Target, a SpoIIAA-like protein from Bizionia: MKIINNSLGFCELTFYEYYVISVVHEGVNLTSELSLKISAVILNFYKGKPFTYITHRKHSYSLDPLIYKNTSQVENLIAFGVVTQDYYNEQNTEVERLFLKKPYMVFPSLLEAKNWATLVYKKHLSKVTD

Starting design, a 72-residue helical minibinder: DKETEKNYKELKKIYKKIQKLVKAGKNADKKEAYKVLRELQKLARKAIKNGDKELIIMIWYLHLMVYDEVLN

Predicted complex (target, then binder):
């Protein structure tokens, strides 16, 4: 498993073989333009290989819900995970539910999200070979 | 353990809802499917808090099953 870090100034990306962890900086407004910059870096790293995206919400930031429509169109994105300790996140999932057509799950820690991403990848591979 | 038993009873109720959704396939109520996904996420948090690794894995597989069999 290979770890590479890439900073975009407004977020940090940590790459693993089949999942990437994103940390968006405090106070960022994550527009469609910024989201596309993130996607470009990620897609260049994976080059069509299946991967899971995990966002670690360590900081407060805002986002444009339209970014999830573009995210849903990424064919080799097989799952979308969120790491947060906010117990009220259930009300926030309505935006993701409307626009994001990928498996979506929320976790209290990176450890659980990484374990989930491993299970997602293994299940994805087994379904392809079935 | 009382909390674990409560969590498995809740999983059983959710599983029955998933079975109905899978049987309906493309005709399944998508609003209900997303509601089930939220229920699974809440239960996963309880399972993680309790350290119940077997329950966590079962919930994650069921969550993916809803996407694979109902939503995609």
């Amino acid at each position: 498993m290979k770890i590479i870090n890439n900073s975009l100034g407004f977020c940090e990306l940590t790459f693993y073989e089949y999942y990437v962890i994103s940390v968006v900086h405090e106070g960022v407004n994550l527009t469609s333009e910024l989201s596309l910059k993130i996607s470009a870096v990620i897609l260049n790293f994976y080059k069509g290989k299946p991967f899971t995206y995990i966002t670690h919400r360590k900081h407060s930031y805002s986002l444009d819900p339209l970014i999830y429509k573009n995210t849903s169109q990424v064919e080799n994105l097989i799952a979308f995970g969120v790491v947060t300790q906010d117990y009220y996140n259930e009300q926030n999932t309505e935006v993701e539910r409307l626009f994001l057509k990928k498996p979506y799950m929320v976790f209290p820690s990176l450890l659980e999200a990484k374990n989930w991403a491993t299970l997602v990848y293994k299940k994805h591979l087994s379904k392809v070979t079935d | 353990d009382k909390e674990t038993e409560k969590n498995y009873k809740e999983l059983k109720k959710i599983y029955k809802k998933i079975q109905k959704l899978v049987k309906a396939g493309k005709n399944a109520d998508k609003k209900e499917a997303y509601k089930v996904l939220r229920e699974l996420q809440k239960l996963a948090r309880k399972a993680i808090k309790n350290g119940d690794k077997e329950l966590i894995i079962m919930i994650w597989y069921l969550h993916l099953m809803v996407y694979d069999e109902v939503l995609n």

The site centered on a target strand, Tyr104 to Phe107, with loop prolines at either end and helices alongside. Binder helix 2 reached from target Arg97 across the strand to Pro108 and Glu112. Binder helix 3 lay against the strand and the target helix bearing Trp116, Leu119 and Lys123. All structures and binding outcomes here were computed from models of the interface, and none was measured. Each variant was made from, and compared with, the parent sequence, meaning the best design up to that point.

Arg45 to Met changed a helix 2 residue that only grazed target Tyr87. Predicted binding was stronger, and the replacement was kept. The methionine packed against target Tyr87, Val106, Phe107 and Pro108, a largely nonpolar patch that probably suited a flexible hydrophobic side chain better than a charged one.

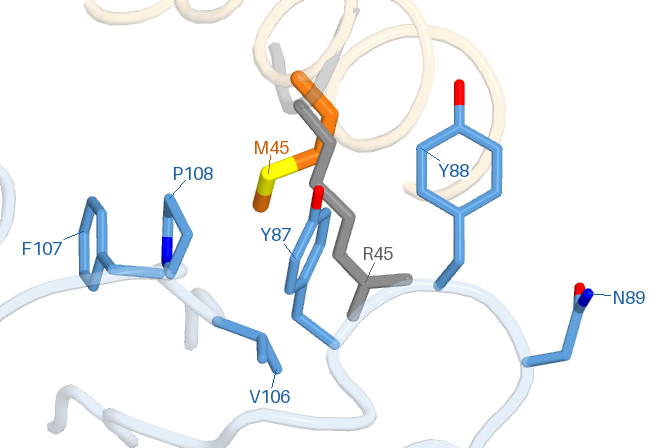
Arg45 to Met, with the old side chain in gray, the new one in orange, and target residues including Tyr87, Val106, Phe107 and Pro108 in blue. Here and below, any dashes link polar atoms that lie close in one sampled model; the text goes by what most predictions agree on, which may be fewer bonds.

Leu37 to Tyr, also in helix 2, replaced a side chain in marginal contact with target Arg97. The calculation disfavored it, and Leu37 stayed. The new tyrosine hydrogen-bonded to the backbone of target Tyr104, and binder Tyr67 gained backbone bonds to the adjoining loop. However, binder Gln41 lost its bond to target Val106, and packing on target Glu94 and Leu98 disappeared. Accommodating the ring may have cost more than the new bonds returned.

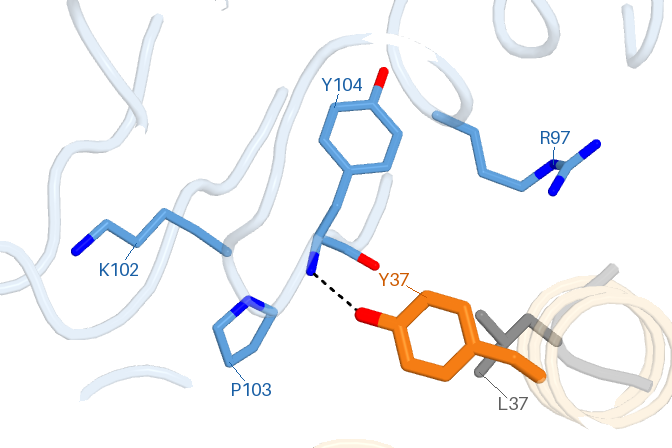
Leu37 to Tyr beside target Arg97, Lys102, Pro103 and Tyr104.

Arg38 to Lys and His63 to Arg were made together. The arginine had rested on target Glu94, and the histidine, in helix 3, on target Met105. This variant came out far behind in the prediction and was dropped. It could not be placed reliably on the target, so no contacts explained the result, and neither replacement could be singled out.

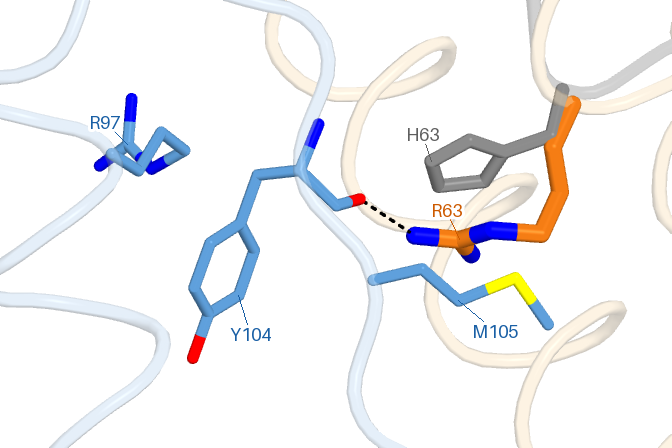
His63 to Arg with target Arg97, Tyr104 and Met105.

Leu64 to Ala shortened a helix 3 side chain that sat among target Pro103, Val120 and Lys123. It was predicted to impair binding and was not kept. Alanine reached only Lys123, and several helix 2 contacts were also lost. A methyl group was probably too small to fill the space between the proline and the valine.

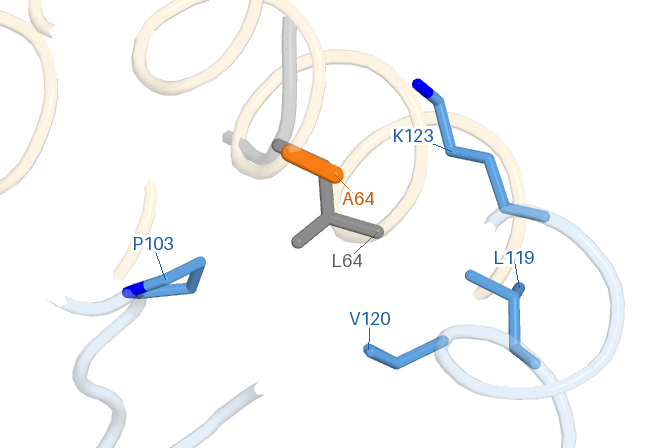
Leu64 to Ala among target Pro103, Leu119, Val120 and Lys123.

Lys49 to Gln removed a charge from helix 2, where the lysine had brushed target Tyr87. The replacement was predicted to be tolerated, with no clear gain, so the parent sequence stood. Glutamine formed a hydrogen bond to target Tyr88, but at the rim of an interface such a bond may do little more than replace one to water.

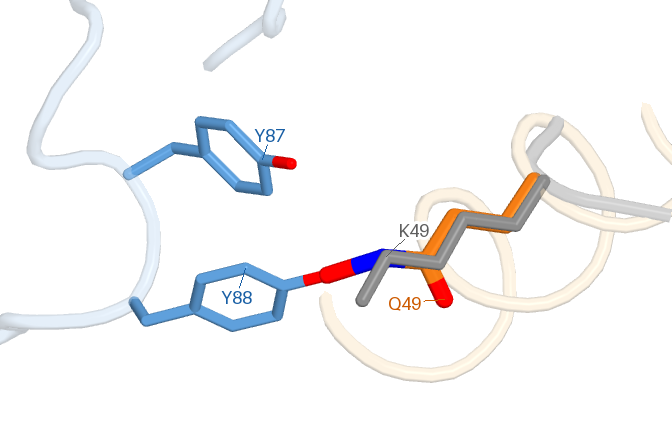
Lys49 to Gln near target Tyr87 and Tyr88.

Arg38 to Tyr put an aromatic ring where the arginine had packed against target Glu94. Predicted binding was essentially unchanged, and the variant was set aside. The tyrosine lay against both Glu90 and Glu94 of the target. Covering more of this acidic surface apparently brought no net benefit.

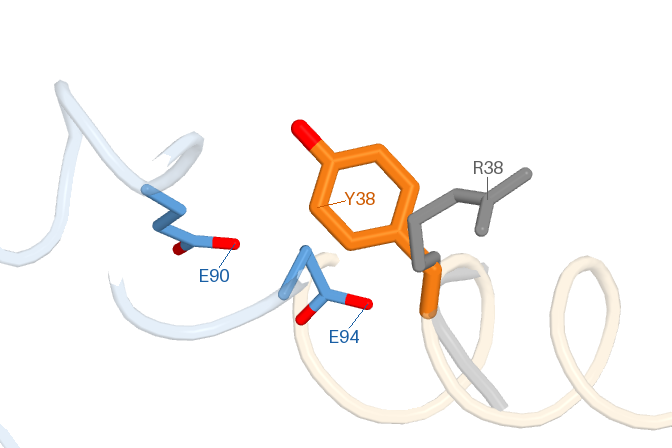
Arg38 to Tyr with target Glu90 and Glu94.

Leu64 to Tyr enlarged the residue contacting target Pro103, Val120 and Lys123. Predicted binding was weaker, and leucine was retained. The ring touched the same residues, but binder Asp68 lost its salt bridge to target Lys123 while gaining contact with Lys127. Taken with the alanine result, this suggested a space best fitted by a medium-sized aliphatic side chain.

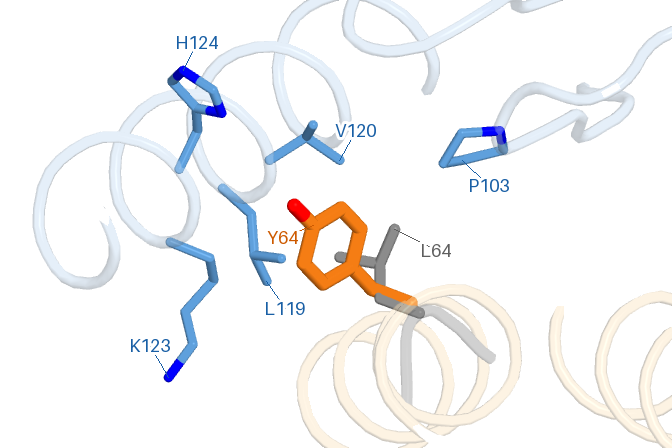
Leu64 to Tyr among target Pro103, Leu119, Val120, Lys123 and His124.

Leu11 to Tyr altered helix 1 at a position with no persistent target contact. The calculation favored it, and Tyr11 joined Met45 in the parent sequence. The tyrosine made no lasting contact either, so the interface did not explain the gain. An effect on the packing of the binder's own helices was one possibility.

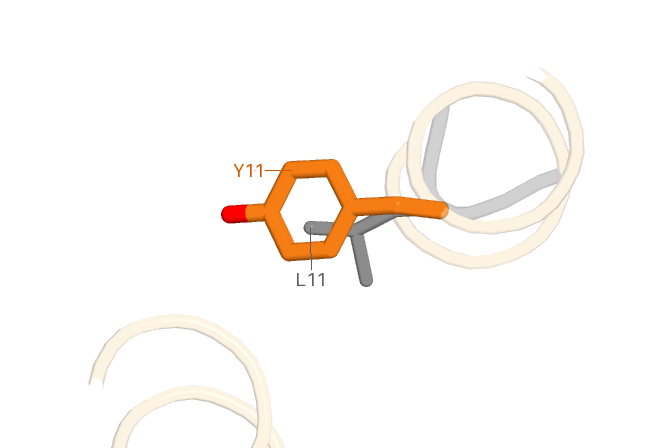
Leu11 to Tyr, with no target residue near enough to be drawn.

Gln41 to Leu replaced a helix 2 residue that packed against target Val106 and hydrogen-bonded to its backbone and to target Arg97. It was predicted to be severely damaging and was discarded. Leucine, whose side chain cannot form those bonds, rested on target Met105 alone. Binder His63 gained a bond to the target strand, but binder Met45 lost target Val106 and Phe107, and binder Trp60 lost target Met105. The disturbance appeared to spread through the central packing.

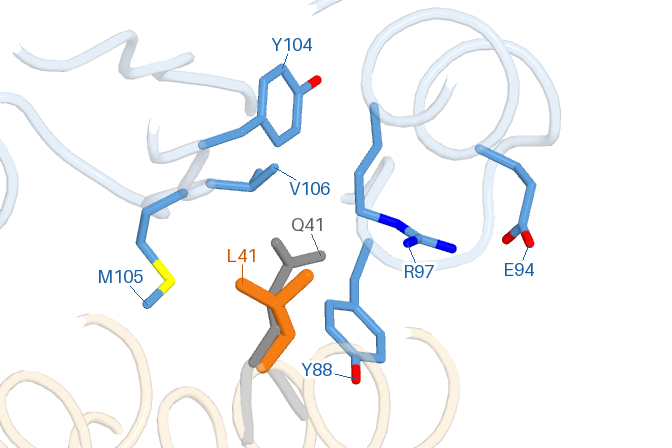
Gln41 to Leu with target Arg97, Tyr104, Met105 and Val106.

Gln41 to Ile exchanged the same amide, with its bonds to target Arg97 and Val106, for a beta-branched side chain. This variant came out about level in the prediction, and Gln41 remained. Isoleucine packed broadly on target Tyr87, Tyr104, Met105 and Val106. Binder His63 and Trp60 changed as they had with leucine, but Met45 kept its contacts. A nonpolar residue of suitable shape could apparently make up for the missing hydrogen bonds.

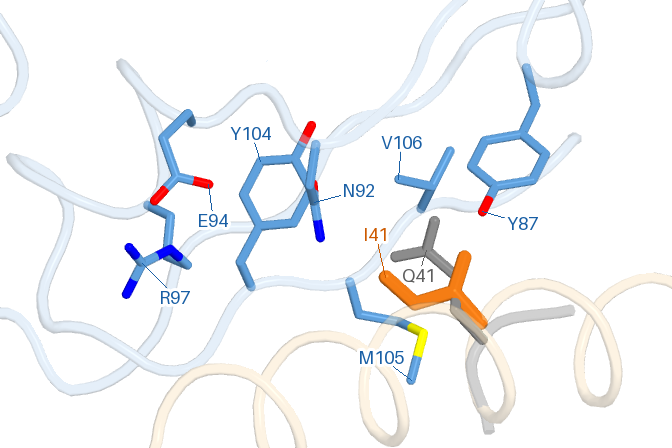
Gln41 to Ile with target Tyr87, Arg97 and Tyr104 to Val106.

Tyr67 to Leu changed a helix 3 residue that lay on target Lys102 and Pro103 and hydrogen-bonded to the backbone of Tyr104. Predicted binding was much weaker, so the tyrosine stayed. Leucine touched target Lys101 to Pro103 without that bond, and the binder shifted. Although binder Lys42 gained a salt bridge to target Glu90, binder Arg38 moved close to the like charge of target Arg97. The tyrosine probably helped hold the binder in register with the strand.

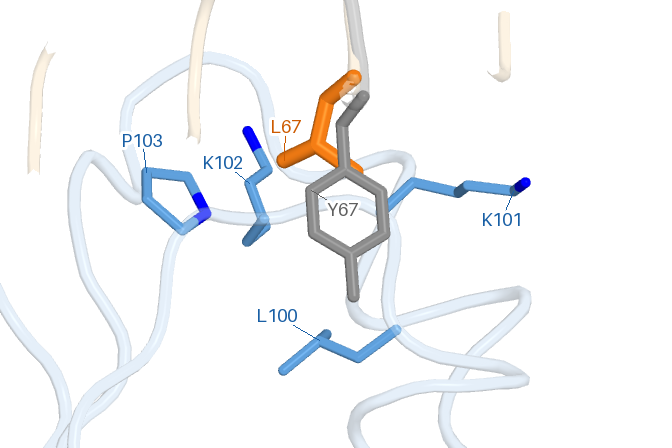
Tyr67 to Leu near target Leu100 to Pro103, with the old binder superimposed on the new pose.

Leu37 to Lys placed a positive charge where leucine had lightly touched target Arg97. The calculation strongly disfavored it, and it was dropped. Lysine found no stable partner on the target. Binder Arg38 left target Glu94 and approached Arg97, which lost its hydrogen bond with binder Gln41. Crowding of positive charge was a plausible cause, though the tyrosine result hinted that losing the leucine also mattered.

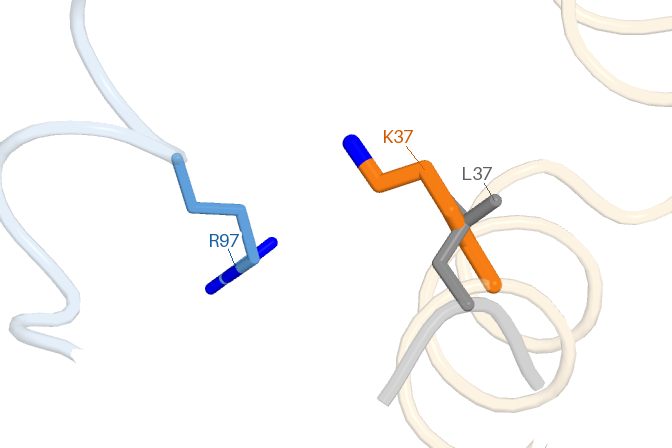
Leu37 to Lys beside target Arg97.

Arg38 to Ala cut back a side chain that, in the current parent sequence, packed on target Glu94 and formed a salt bridge with it. The replacement was predicted to be advantageous and was carried forward. Alanine scarcely reached Glu94, while binder Leu37 now settled against target Arg97. Since the uncharged but bulky tyrosine had made no difference here, small size may have been what allowed a closer fit.

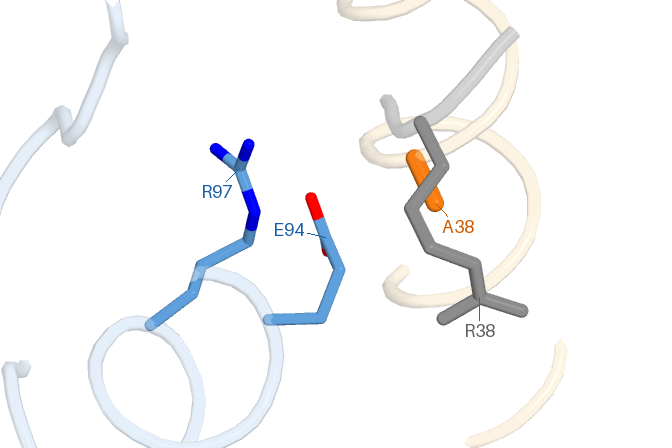
Arg38 to Ala with target Glu94 and Arg97.

Ile18 to Val and Ile56 to Thr came as a pair. Ile18, in helix 1, had no regular contact with the target, and Ile56, in helix 3, just reached target Glu112. The variant came out ahead in the prediction and became the parent sequence. Neither position changed its contacts, and binder Tyr67 lost a hydrogen bond to target Arg97. The contacts left the gain unexplained, and it could not be assigned to either replacement.

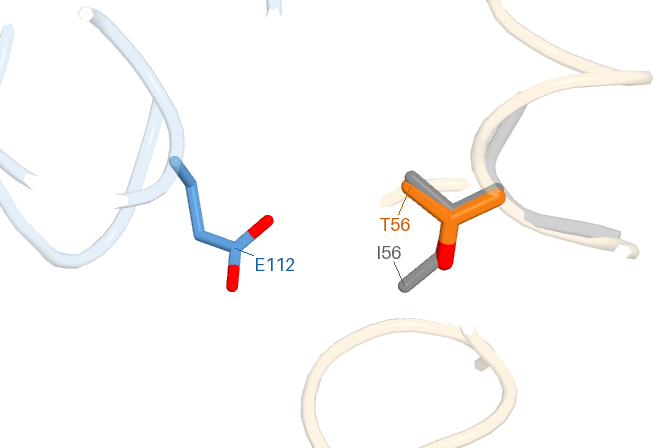
Ile56 to Thr near target Glu112.

Tyr61 to Asn removed a helix 3 ring that leaned on target Leu119 and Lys123. The calculation showed no real preference, and the parent sequence was unchanged. Asparagine kept only the Leu119 contact, and the salt bridge from binder Asp68 to target Lys123 was lost. Neither the ring nor that bridge seemed essential, which also made the bridge alone an unlikely explanation for the Leu64 to Tyr result.

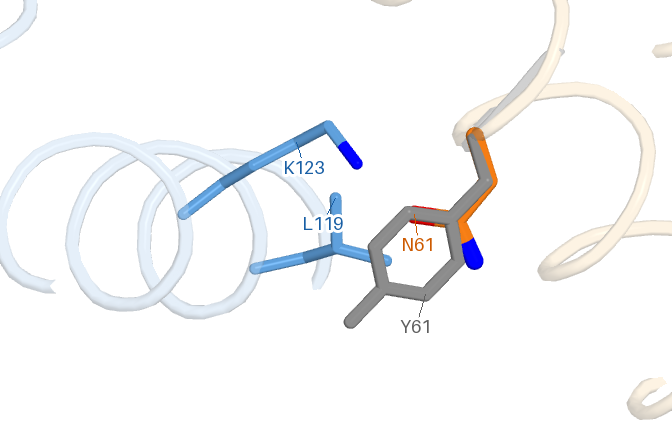
Tyr61 to Asn with target Leu119 and Lys123.

Leu64 to Phe was combined with Tyr67 to Arg. The leucine had contacted target Pro103, Val120 and Lys123, and the tyrosine target Lys102, Pro103 and the Tyr104 backbone. The pair was predicted to impair binding greatly and was rejected. No dependable bound arrangement emerged from which to read contacts. Both positions had been sensitive in single variants, so either or both could have been responsible.

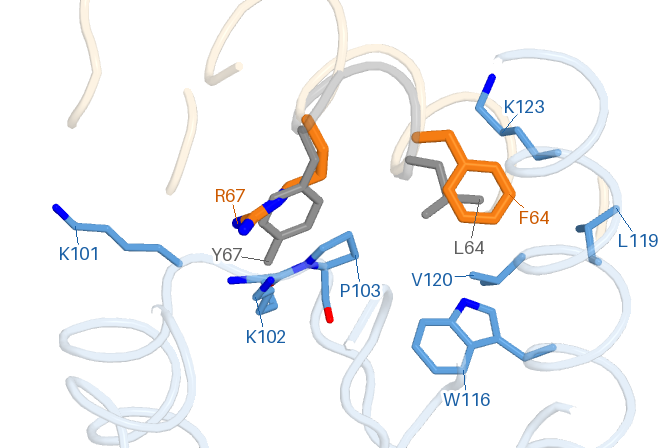
Leu64 to Phe and Tyr67 to Arg with target Lys102, Pro103, Val120 and Lys123.

Ile48 to Arg accompanied Tyr67 to Glu. In helix 2, the isoleucine had packed on target Pro108 and Glu112, while the tyrosine had held target Lys102 to Tyr104. Predicted binding fell sharply, and neither was kept. Arg48 preserved the packing and added a salt bridge to Glu112. Glu67 paired with target Arg97 and retained Pro103 and the backbone bond, but not Lys102. Binder Tyr34, Gln41 and Trp60 each lost some packing. The new charge pairs apparently did not repay the lost nonpolar contact, though each replacement's share was unknown.

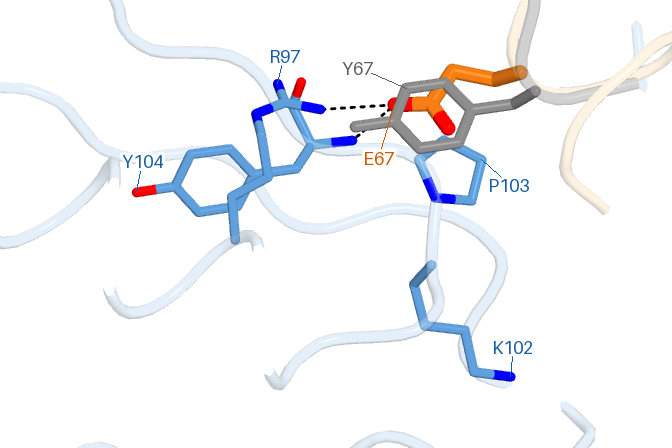
Tyr67 to Glu with target Arg97, Lys102, Pro103 and Tyr104.

Val36 to Thr and Ala44 to Lys both lay in helix 2, where the valine had no sustained target contact and the alanine skimmed target Met105. Together they were predicted to be highly damaging, and the parent sequence stood. Thr36 remained out of contact, while Lys44 packed on Met105 and bonded to the backbone of target Val106. Binder Tyr34, Gln41 and Trp60 lost contact with target Leu98, Tyr87 and Glu112, respectively. The lysine may have crowded the interface, but an effect of threonine on the binder's fold could not be excluded.

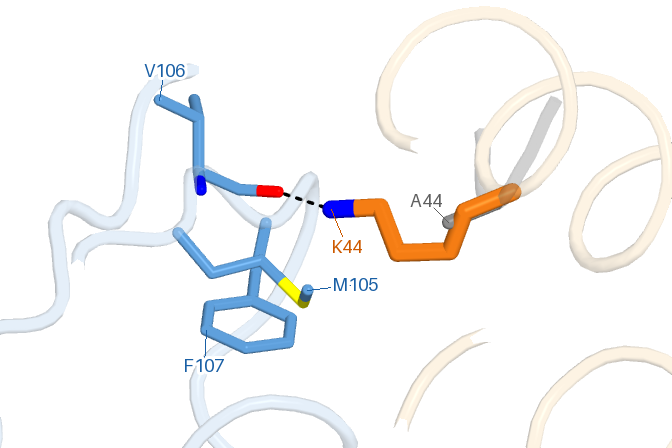
Ala44 to Lys against target Met105, Val106 and Phe107.

His63 to Ile was paired with Tyr67 to Glu, replacing residues that had touched target Met105 and Lys102 to Tyr104, respectively. The variant was heavily disfavored by the calculation and was not adopted. Ile63 still met Met105, and Glu67 again engaged target Arg97, Pro103 and the Tyr104 backbone. Binder Gln41 lost its packing on target Tyr87 and Met105, as did binder Trp60 on target Leu119. Loss of the ring was a reason consistent with every variant at position 67, although Ile63 may have contributed.

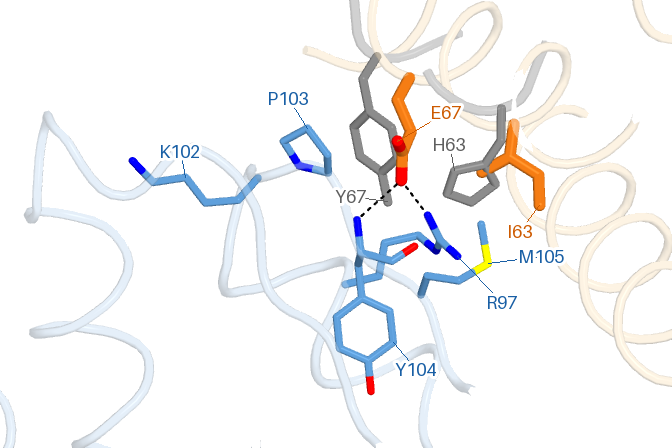
Tyr67 to Glu and His63 to Ile with target Arg97 and Lys102 to Met105.

The best design overall carried Leu11 to Tyr, Ile18 to Val, Arg38 to Ala, Arg45 to Met and Ile56 to Thr. Its predicted binding was far stronger than that of the start, and its interface was modeled with confidence.

Final sequence: DKETEKNYKEYKKIYKKVQKLVKAGKNADKKEAYKVLAELQKLAMKAIKNGDKELTIMIWYLHLMVYDEVLN

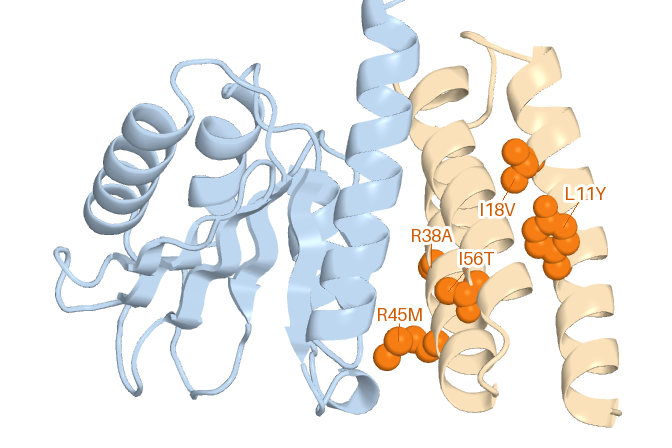
The final complex, with the target in pale blue, the binder in pale orange, and side chains that differ from the start as orange spheres.

Against this target, the predictions favored nonpolar packing around the strand and its flanking prolines, supported by hydrogen bonds to the strand's backbone. On binder helix 2, that meant methionine at 45 for the patch around target Phe107, glutamine at 41 for the Val106 backbone (with isoleucine about as good), and leucine at 37 with a small residue at 38 near target Arg97. On helix 3, it meant a leucine-sized side chain at 64 and tyrosine at 67 over target Pro103.

Binder Trp60 spanned the strand and the helix bearing target Trp116, Tyr34 covered target Arg97 and Leu98, and Asp68 paired with target Lys123 and Lys127, but none of these binder positions was varied. Binder Ile48 and His63 added packing and were changed only in pairs, while positions 49 and 61 accepted neutral polar residues.

The predictions argued against leucine at binder position 41, lysine or tyrosine at 37, a much smaller or larger residue at 64, and every tested removal of Tyr67. Less certainly, they argued against long charged residues at 44, 48 and 63. An added hydrogen bond or salt bridge gave no predicted advantage when the surrounding packing was lost.